Reading a nanobody interface on ribosomal protein YlxQ

The binder covers a mostly helical face of ribosomal protein YlxQ from Eubacteriales, where leucines, alanines and a valine lie among charged and polar side chains. It is a nanobody, with three variable loops (CDR1, CDR2 and CDR3) on a supporting framework. Every structure and binding effect described here is computed, not measured.

Target sequence: MVDSKISNLLGLAMRAGNIVSGEETCKKELKKSLYLVIVAEDASNNTKKVFSDKCSYYNVPLKFMGTKDALGHCIGKTSRATIGIKDKKLATVLLNCMNHIDICP

Starting binder sequence: EVQLVESGGGLVQTGGSLRLSCTASGSISIFVVMGWYRQVPGTQYELVAGIFSRGSTGYEDSVKGRFTISRDNAKNTLYLQMNSLKPEDTGMYYCAGISEDAVEFSWGQGTQVTVSS

Co-folded model of the target and the binder:
């Protein structure tokens, strides 16, 4: 389940070229160009461990949110276990939104 | 809080053009992203177009190639140039933005666009 504000931002960001998706692409981009990684809550344990380890190593924030189907839908794709955010300010906004979801009326 | 006010809506024939403006009460450079949304009565809000502070832009598929989002930071104004308008583009158009420290979008009150056959 993904909040509508967050879903809107992800969809716009994808259309604007500010998102990468897919495990291999996110792994490749993580060192240099990602400021936030979002992993689906129903992703495999292996996927969760790989990204937990890599995000910790490279000091990139990691959040678990939604399902693979919900994340894919937000960015106009089918099921996606991982998405990476390429814009630092967008990553900050997304993190703030994830921490304050219950404030929105 | 920065207030957003839309203008430039109106009635136009199919194939026509309109330019929407969204004027802010303060600096628009605070927004990480600004965008245009629309609502046709009885439907959900639909993203139309967005522009990020770094200049990248994104468009909903049905308007891509016809609409252009732009901004003028000196005038604190966001624009939506709408060309080749179709009846399906009819709706209330809203300007919105979110700053780095905000948890909610700032929204305008909307401007009506009506496209006749």
């Amino acid at each position: 389940m993904v909040d509508s504000k967050i879903s809107n931002l992800l969809g716009l960001a994808m259309r604007a070229g500010n998102i990468v998706s897919g495990e291999e692409t996110c792994k490749k981009e993580l060192k240099k160009s990602l400021y936030l990684v979002i992993v689906a809550e129903d992703a495999s344990n292996n996927t969760k461990k790989v990204f937990s380890d890599k995000c910790s190593y490279y000091n990139v924030p990691l959040k678990f949110m939604g399902t693979k189907d919900a994340l894919g839908h937000c960015i106009g794709k089918t099921s996606r276990a991982t998405i990476g955010i390429k814009d630092k300010k967008l990553a900050t906004v997304l993190l703030n939104c994830m921490n304050h979801i219950d404030i929105c009326p | 809080e920065v207030q957003l006010v839309e203008s430039g809506g109106g009635l136009v024939q199919t194939g026509g053009s309109l330019r929407l403006s969204c004027t802010a009460s303060g600096s628009i450079s605070i927004f990480v992203v600004m965008g245009w949304y629309r609502q046709v009565p009885g439907t959900q809000y639909e993203l139309v177009a967005g522009i990020f502070s770094r200049g990248s832009t994104g468009y909903e598929d049905s308007v891509k190639g016809r609409f252009t989002i732009s901004r003028d930071n000196a005038k604190n104004t966001l624009y939506l140039q709408m060309n080749s308008l179709k009846p399906e583009d009819t709706g209330m158009y809203y300007c919105a933005g979110i700053s780095e420290d905000a948890v909610e979008f700032s929204w305008g009150q909307g401007t009506q666009v009506t496209v006749s056959s």

Numbering is sequential along each chain and follows no antibody scheme. Every change is made to the binder's running best, which at first is the starting design.

1. Problem: Predict the consequence of p.Val33Glu for target engagement. Solution: Probably much weaker engagement. Val33 in CDR1 rests against the target's Leu12, and the glutamate variant cannot be placed reliably. A charge is likely costly against this hydrophobic side chain.

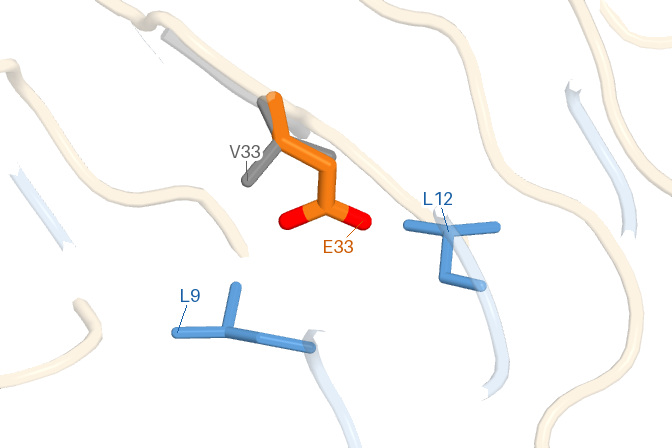
The site of p.Val33Glu with target Leu9 and Leu12, showing the old side chain in gray, the new in orange and target residues in blue. In every panel, a dashed line is a polar contact in that particular model; some don't hold up in repeat predictions, and the text doesn't count them.

2. Problem: Give a verdict on p.Thr57Ser: tighter, looser, or same binding? Solution: Looser, by prediction. This CDR2 position grazes the target's Arg15 and Ala16 with or without threonine's methyl group, so the contacts do not explain the loss.

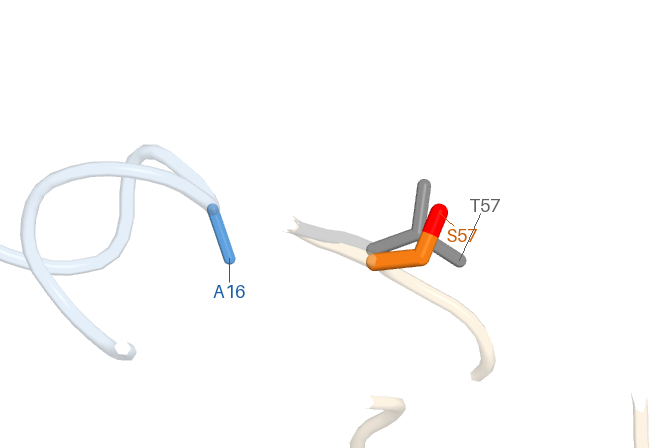
The site of p.Thr57Ser with target Ala16.

3. Problem: True or false: p.Phe105Met would cost the binder some of its binding. Solution: True, binding is predicted to fall. Phe105 in CDR3 lies against the target's Lys5 and Leu9, whereas methionine only brushes Lys5. A broad ring seems to fill this space better than a flexible chain.

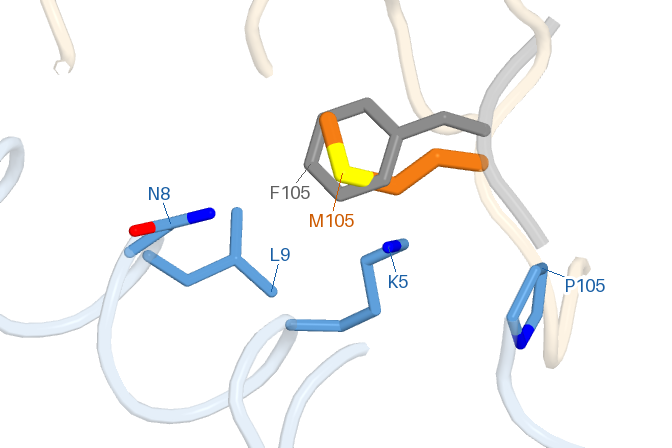
The site of p.Phe105Met with target Lys5, Asn8 and Leu9.

4. Problem: What does p.Val32Lys do to engagement? Solution: It probably weakens it greatly. Val32 in CDR1 nestles against the target's Lys89 and Val93, and no dependable pose emerges with lysine. The longer side chain may not fit, and it brings a positive charge near Lys89.

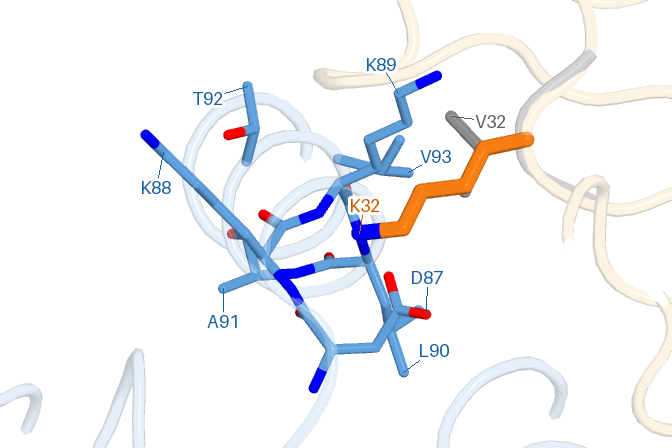
The p.Val32Lys variant laid onto the earlier pose, with target Lys89, Leu90 and Val93.

5. Problem: Is binding tighter, looser, or the same with p.Glu100Met? Solution: About the same, as modelled. Glu100 in CDR3 touches the target's Thr92 and makes a backbone hydrogen bond to Asn96. Methionine keeps both and adds packing against Lys89, suggesting that the negative charge is dispensable. The running best keeps glutamate.

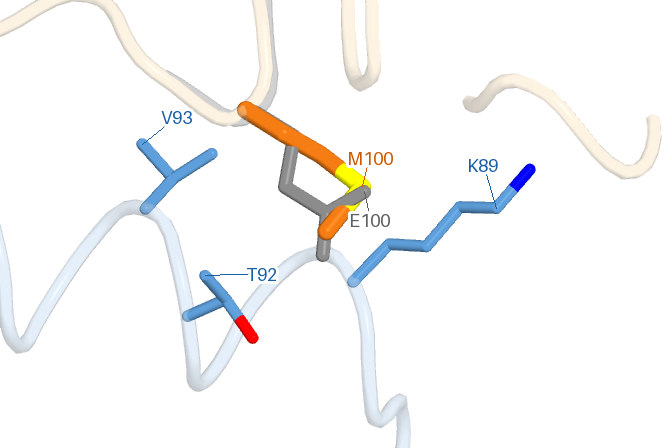
The site of p.Glu100Met with target Lys89, Thr92 and Val93.

6. Problem: True or false: p.Ser53Gly + p.Ser56Leu + p.Gly58Ser would cost binding. Solution: True, the predicted loss is large. In CDR2, Ser53 and Gly58 touch the target only lightly, but Ser56 hydrogen-bonds to its Asn18, which a leucine side chain cannot do. The new pose is uncertain, and no single change can be blamed.

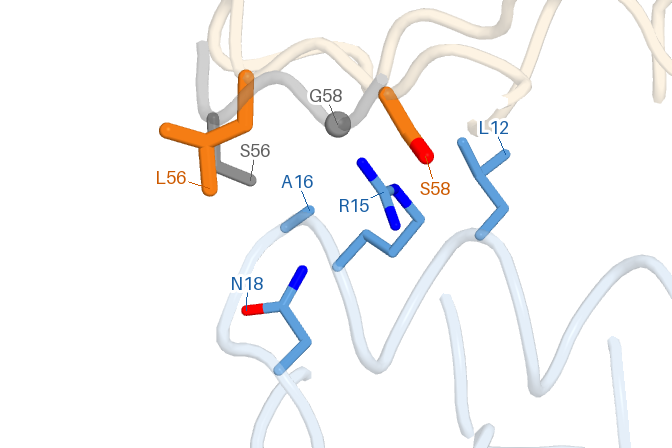
The sites of p.Gly58Ser and p.Ser56Leu with target Leu12, Arg15, Ala16 and Asn18.

7. Problem: Predict the consequence of p.Phe52Leu + p.Ser53Gly + p.Ser99Arg. Solution: Probably much weaker engagement. Phe52 in CDR2 covers the target's Leu12, Ala13, Ala16 and Leu90, while both serines are marginal contacts. No reliable complex results. Leucine may underfill the hydrophobic patch, though the other changes could also contribute.

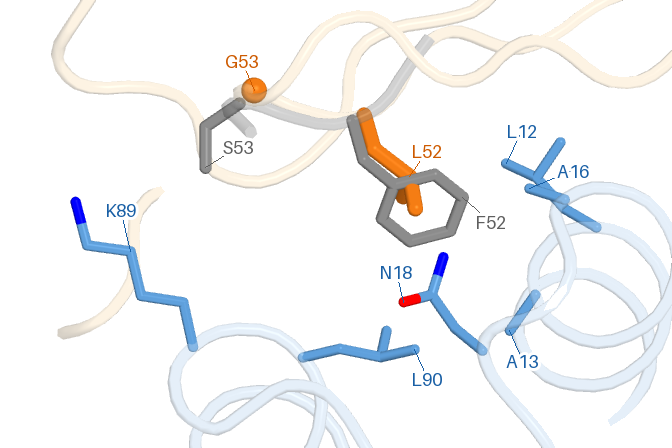
The sites of p.Phe52Leu and p.Ser53Gly with target Leu12, Ala13, Ala16, Lys89 and Leu90.

8. Problem: Give a verdict on p.Arg54Ser + p.Gly58Glu + p.Tyr59Asp. Solution: Much looser, by prediction. In CDR2, Arg54 forms a salt bridge with the target's Asp87, Gly58 skims Leu12, Arg15 and Ala16, and Tyr59 makes a backbone hydrogen bond to Arg15. The variant has no trustworthy placement, perhaps because it gives up that bridge while adding two acids near a hydrophobic patch.

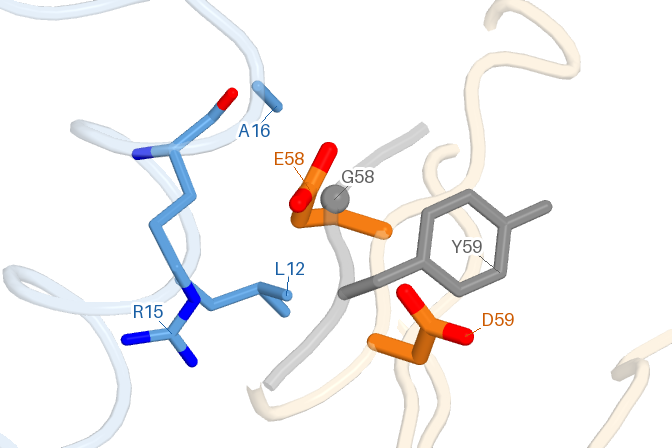
The sites of p.Gly58Glu and p.Tyr59Asp with target Leu12, Arg15 and Ala16.

9. Problem: True or false: p.Thr57Ile + p.Ser99Ala + p.Val103Thr would cost binding. Solution: False; it gains predicted binding, and all three changes enter the running best. Ile57 and Ala99 remain light contacts. In CDR3, Thr103 is shaped like valine and keeps its packing against the target's Asn96 and His100 and its backbone hydrogen bond to Lys5. Elsewhere, the binder's Arg54 now packs against Asp87, and Tyr59 loses its bond to Arg15. These shifts neither clearly explain the gain nor single out one change.

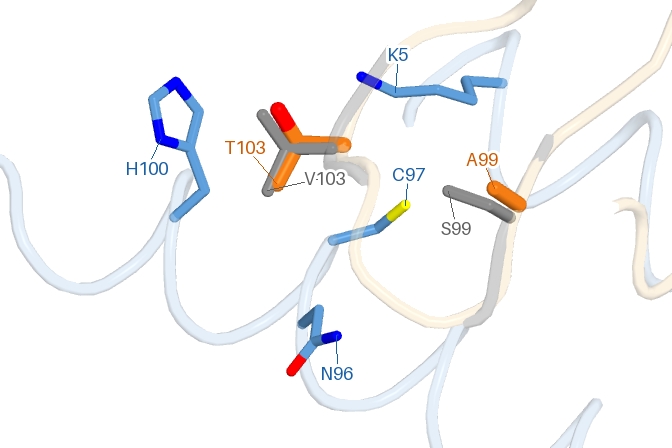
The sites of p.Val103Thr and p.Ser99Ala with target Lys5, Asn96, Cys97 and His100.

10. Problem: How does p.Phe52Met + p.Glu100Trp + p.Glu104Trp affect engagement? Solution: It probably weakens it greatly. The binder gives up the Phe52 ring and the salt bridge from Glu104 to the target's Lys5, while CDR3 takes on two bulky tryptophans. Any of these might explain why no convincing pose is found.

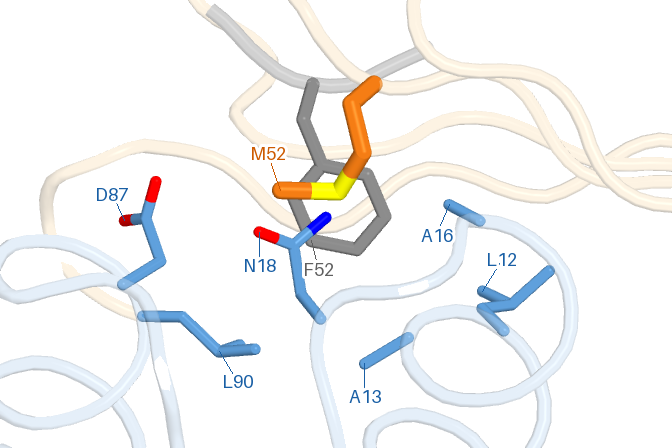
The site of p.Phe52Met with target Leu12, Ala13, Ala16 and Leu90.

11. Problem: Tighter, looser, or the same with p.Phe105Leu? Solution: Much looser, as modelled. Phenylalanine reaches the target's Lys5 and Leu9, but leucine holds no consistent contact, and the binder's Arg54 also stops packing against Asp87. Together with trial 3, this suggests that hydrophobicity alone cannot replace the ring's size and shape.

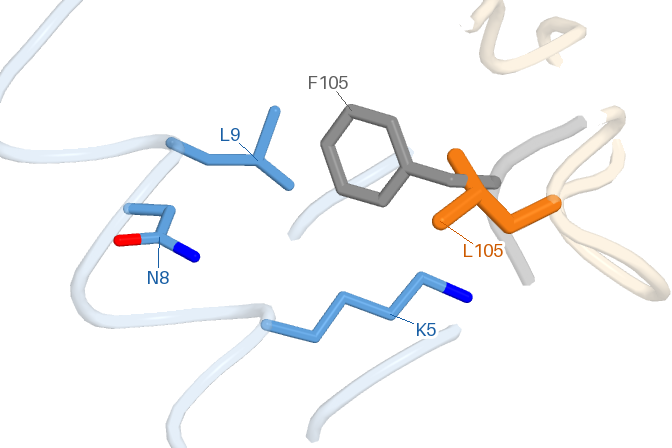
The site of p.Phe105Leu with target Lys5, Asn8 and Leu9.

12. Problem: True or false: p.Arg54Gln + p.Ile57Met + p.Gly58Tyr would cost binding. Solution: True, a large loss is expected. Arg54 hydrogen-bonds to the target's Asn18 as well as pairing with Asp87, while Ile57 and Gly58 skim Arg15 and Ala16. The variant's pose is unresolved. Tyrosine may crowd the space beside glycine, but this trial cannot isolate that effect.

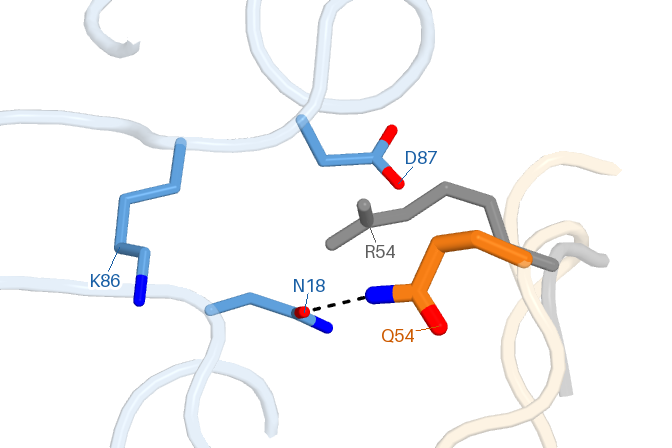
The site of p.Arg54Gln with target Asn18, Lys86 and Asp87.

13. Problem: Predict the consequence of p.Ser56Tyr + p.Gly58Arg + p.Thr103Lys. Solution: Probably much weaker engagement. The binder adopts a different pose, and Tyr56 has no lasting contact in place of serine's bond to the target's Asn18. Arg58 drifts to the target's His100, Asp102 and Ile103, while Lys103 leaves Lys5, Asn96 and His100 to graze Arg15. The larger side chains together seem incompatible with the original fit.

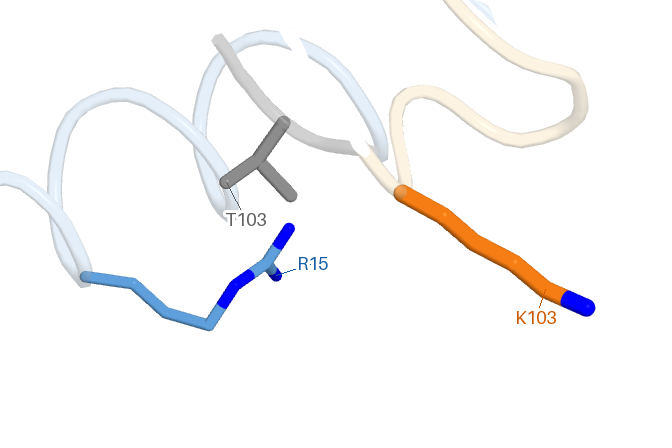
The site of p.Thr103Lys with target Arg15, the old binder laid onto the new pose.

14. Problem: Give a verdict on p.Gly50Glu + p.Ile57Val + p.Glu104Asp. Solution: Much looser, by prediction. Gly50 in CDR2 lies just beside the target's Leu12, Ile57 is a light contact, and Glu104 pairs with Lys5. No credible pose emerges. Glutamate may intrude on Leu12, or the shorter aspartate may miss Lys5.

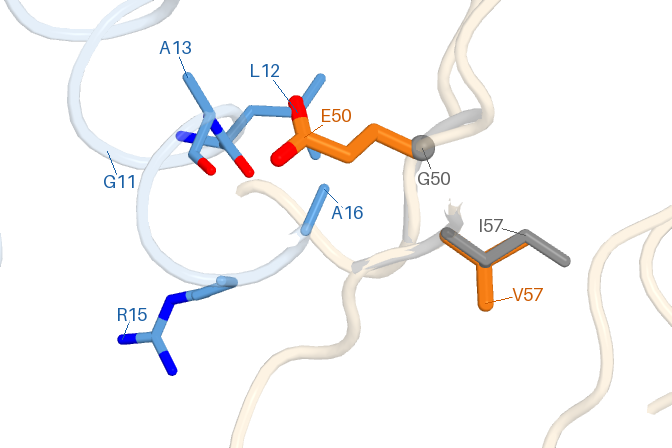
The variant with p.Gly50Glu and p.Ile57Val laid onto the earlier pose, with target Leu12, Arg15 and Ala16.

15. Problem: True or false: p.Ser56Gly would cost binding. Solution: True, much predicted binding is lost. Ser56 hydrogen-bonds to the target's Asn18, and without its side chain the binder cannot be positioned with confidence. Glycine, leucine and tyrosine all lack serine's small polar tip, so that feature probably matters.

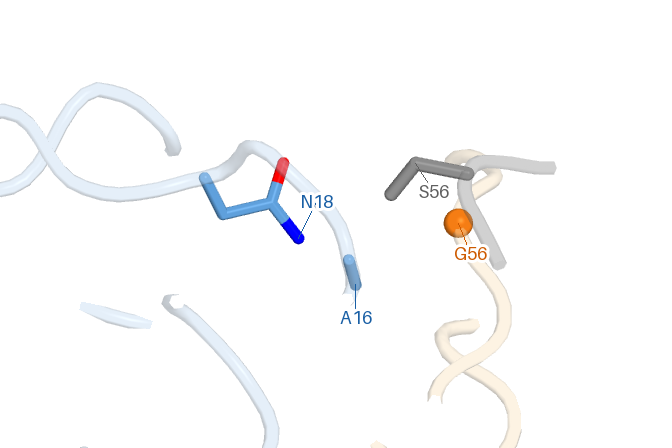
The site of p.Ser56Gly with target Ala16 and Asn18.

16. Problem: What does p.Val32Leu do to engagement? Solution: It probably weakens it greatly. Val32 sits against the target's Lys89, Leu90 and Val93, and leucine leaves the pose in doubt. Since both a charged and an uncharged longer side chain fare badly, space is the likely constraint.

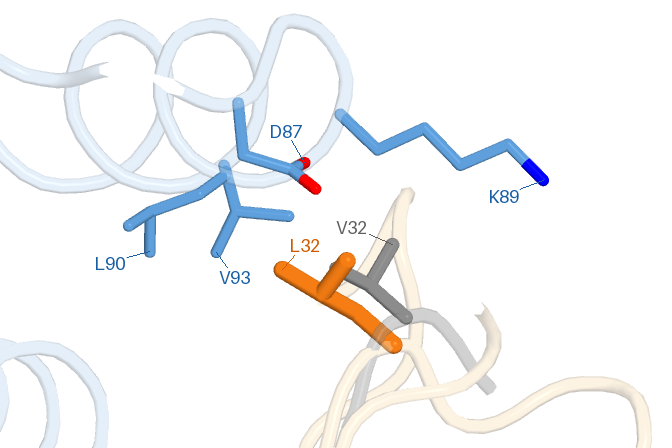
The site of p.Val32Leu with target Lys89, Leu90 and Val93.

17. Problem: Tighter, looser, or the same with p.Gly50Tyr? Solution: Much looser, as modelled. Where glycine only brushes the target's Leu12, tyrosine presses on Leu12, Arg15 and Ala16 and hydrogen-bonds to the Arg15 backbone. However, the binder's Phe52 loses Ala13, Ser56 loses Asn18, and Asp61 loses its salt bridge with Arg15. The ring apparently gains its contacts by displacing its neighbors.

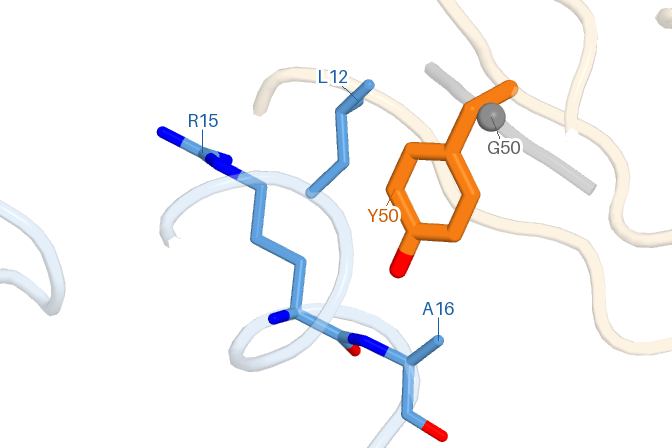
The site of p.Gly50Tyr with target Leu12, Arg15 and Ala16.

18. Problem: True or false: p.Arg54Asn would cost binding. Solution: False; predicted binding improves, and the change joins the running best. Asparagine gives up the salt bridge and packing with the target's Asp87 but hydrogen-bonds to both Asn18 and Asp87. The binder's Ser56 also settles against Ala16. A compact amide may let CDR2 sit closer, so losing the bridge alone probably does not explain trials 8 and 12.

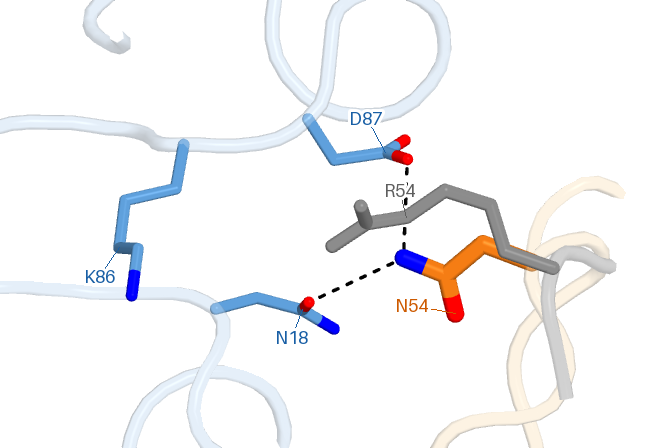
The site of p.Arg54Asn with target Asn18, Lys86 and Asp87.

The overall best design carries p.Arg54Asn + p.Thr57Ile + p.Ser99Ala + p.Val103Thr. It is predicted to bind far better than the start, with a confidently modelled interface.

Final binder sequence: EVQLVESGGGLVQTGGSLRLSCTASGSISIFVVMGWYRQVPGTQYELVAGIFSNGSIGYEDSVKGRFTISRDNAKNTLYLQMNSLKPEDTGMYYCAGIAEDATEFSWGQGTQVTVSS

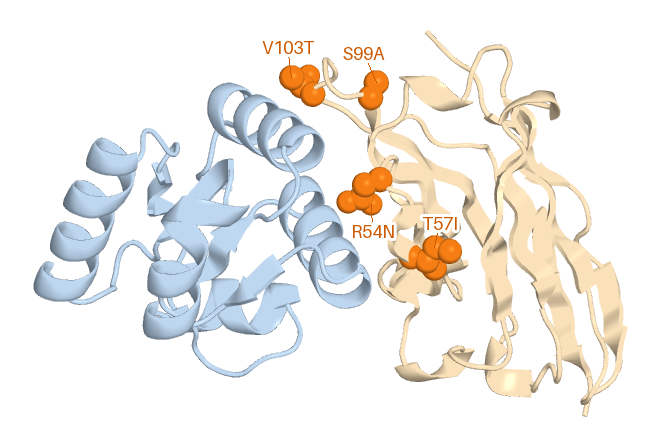
The whole final complex, with the target pale blue, the binder pale orange and side chains that differ from the start as orange spheres.

On this target, the predictions favor a close hydrophobic fit bordered by small polar groups. The binder's Val33, Leu47 and Phe52 cover the target's Leu12, while Val32 and Ile98 meet Val93. Position 32 prefers compact valine, and position 105 prefers an aromatic ring against Lys5 and Leu9. The ring at 52 also looks valuable, although it is only replaced alongside other changes.

At the edge, the predictions favor Asn54 and Ser56 for hydrogen bonds to the target's Asn18, with Asn54 also reaching Asp87. In CDR3, Thr103 and Glu104 engage Lys5, and position 100 accepts glutamate or methionine while keeping its backbone bond to Asn96. They disfavor a negative charge at 33, longer side chains at 32 and bulk at Gly50, and probably at Gly58 too, though the evidence there comes only from combined changes.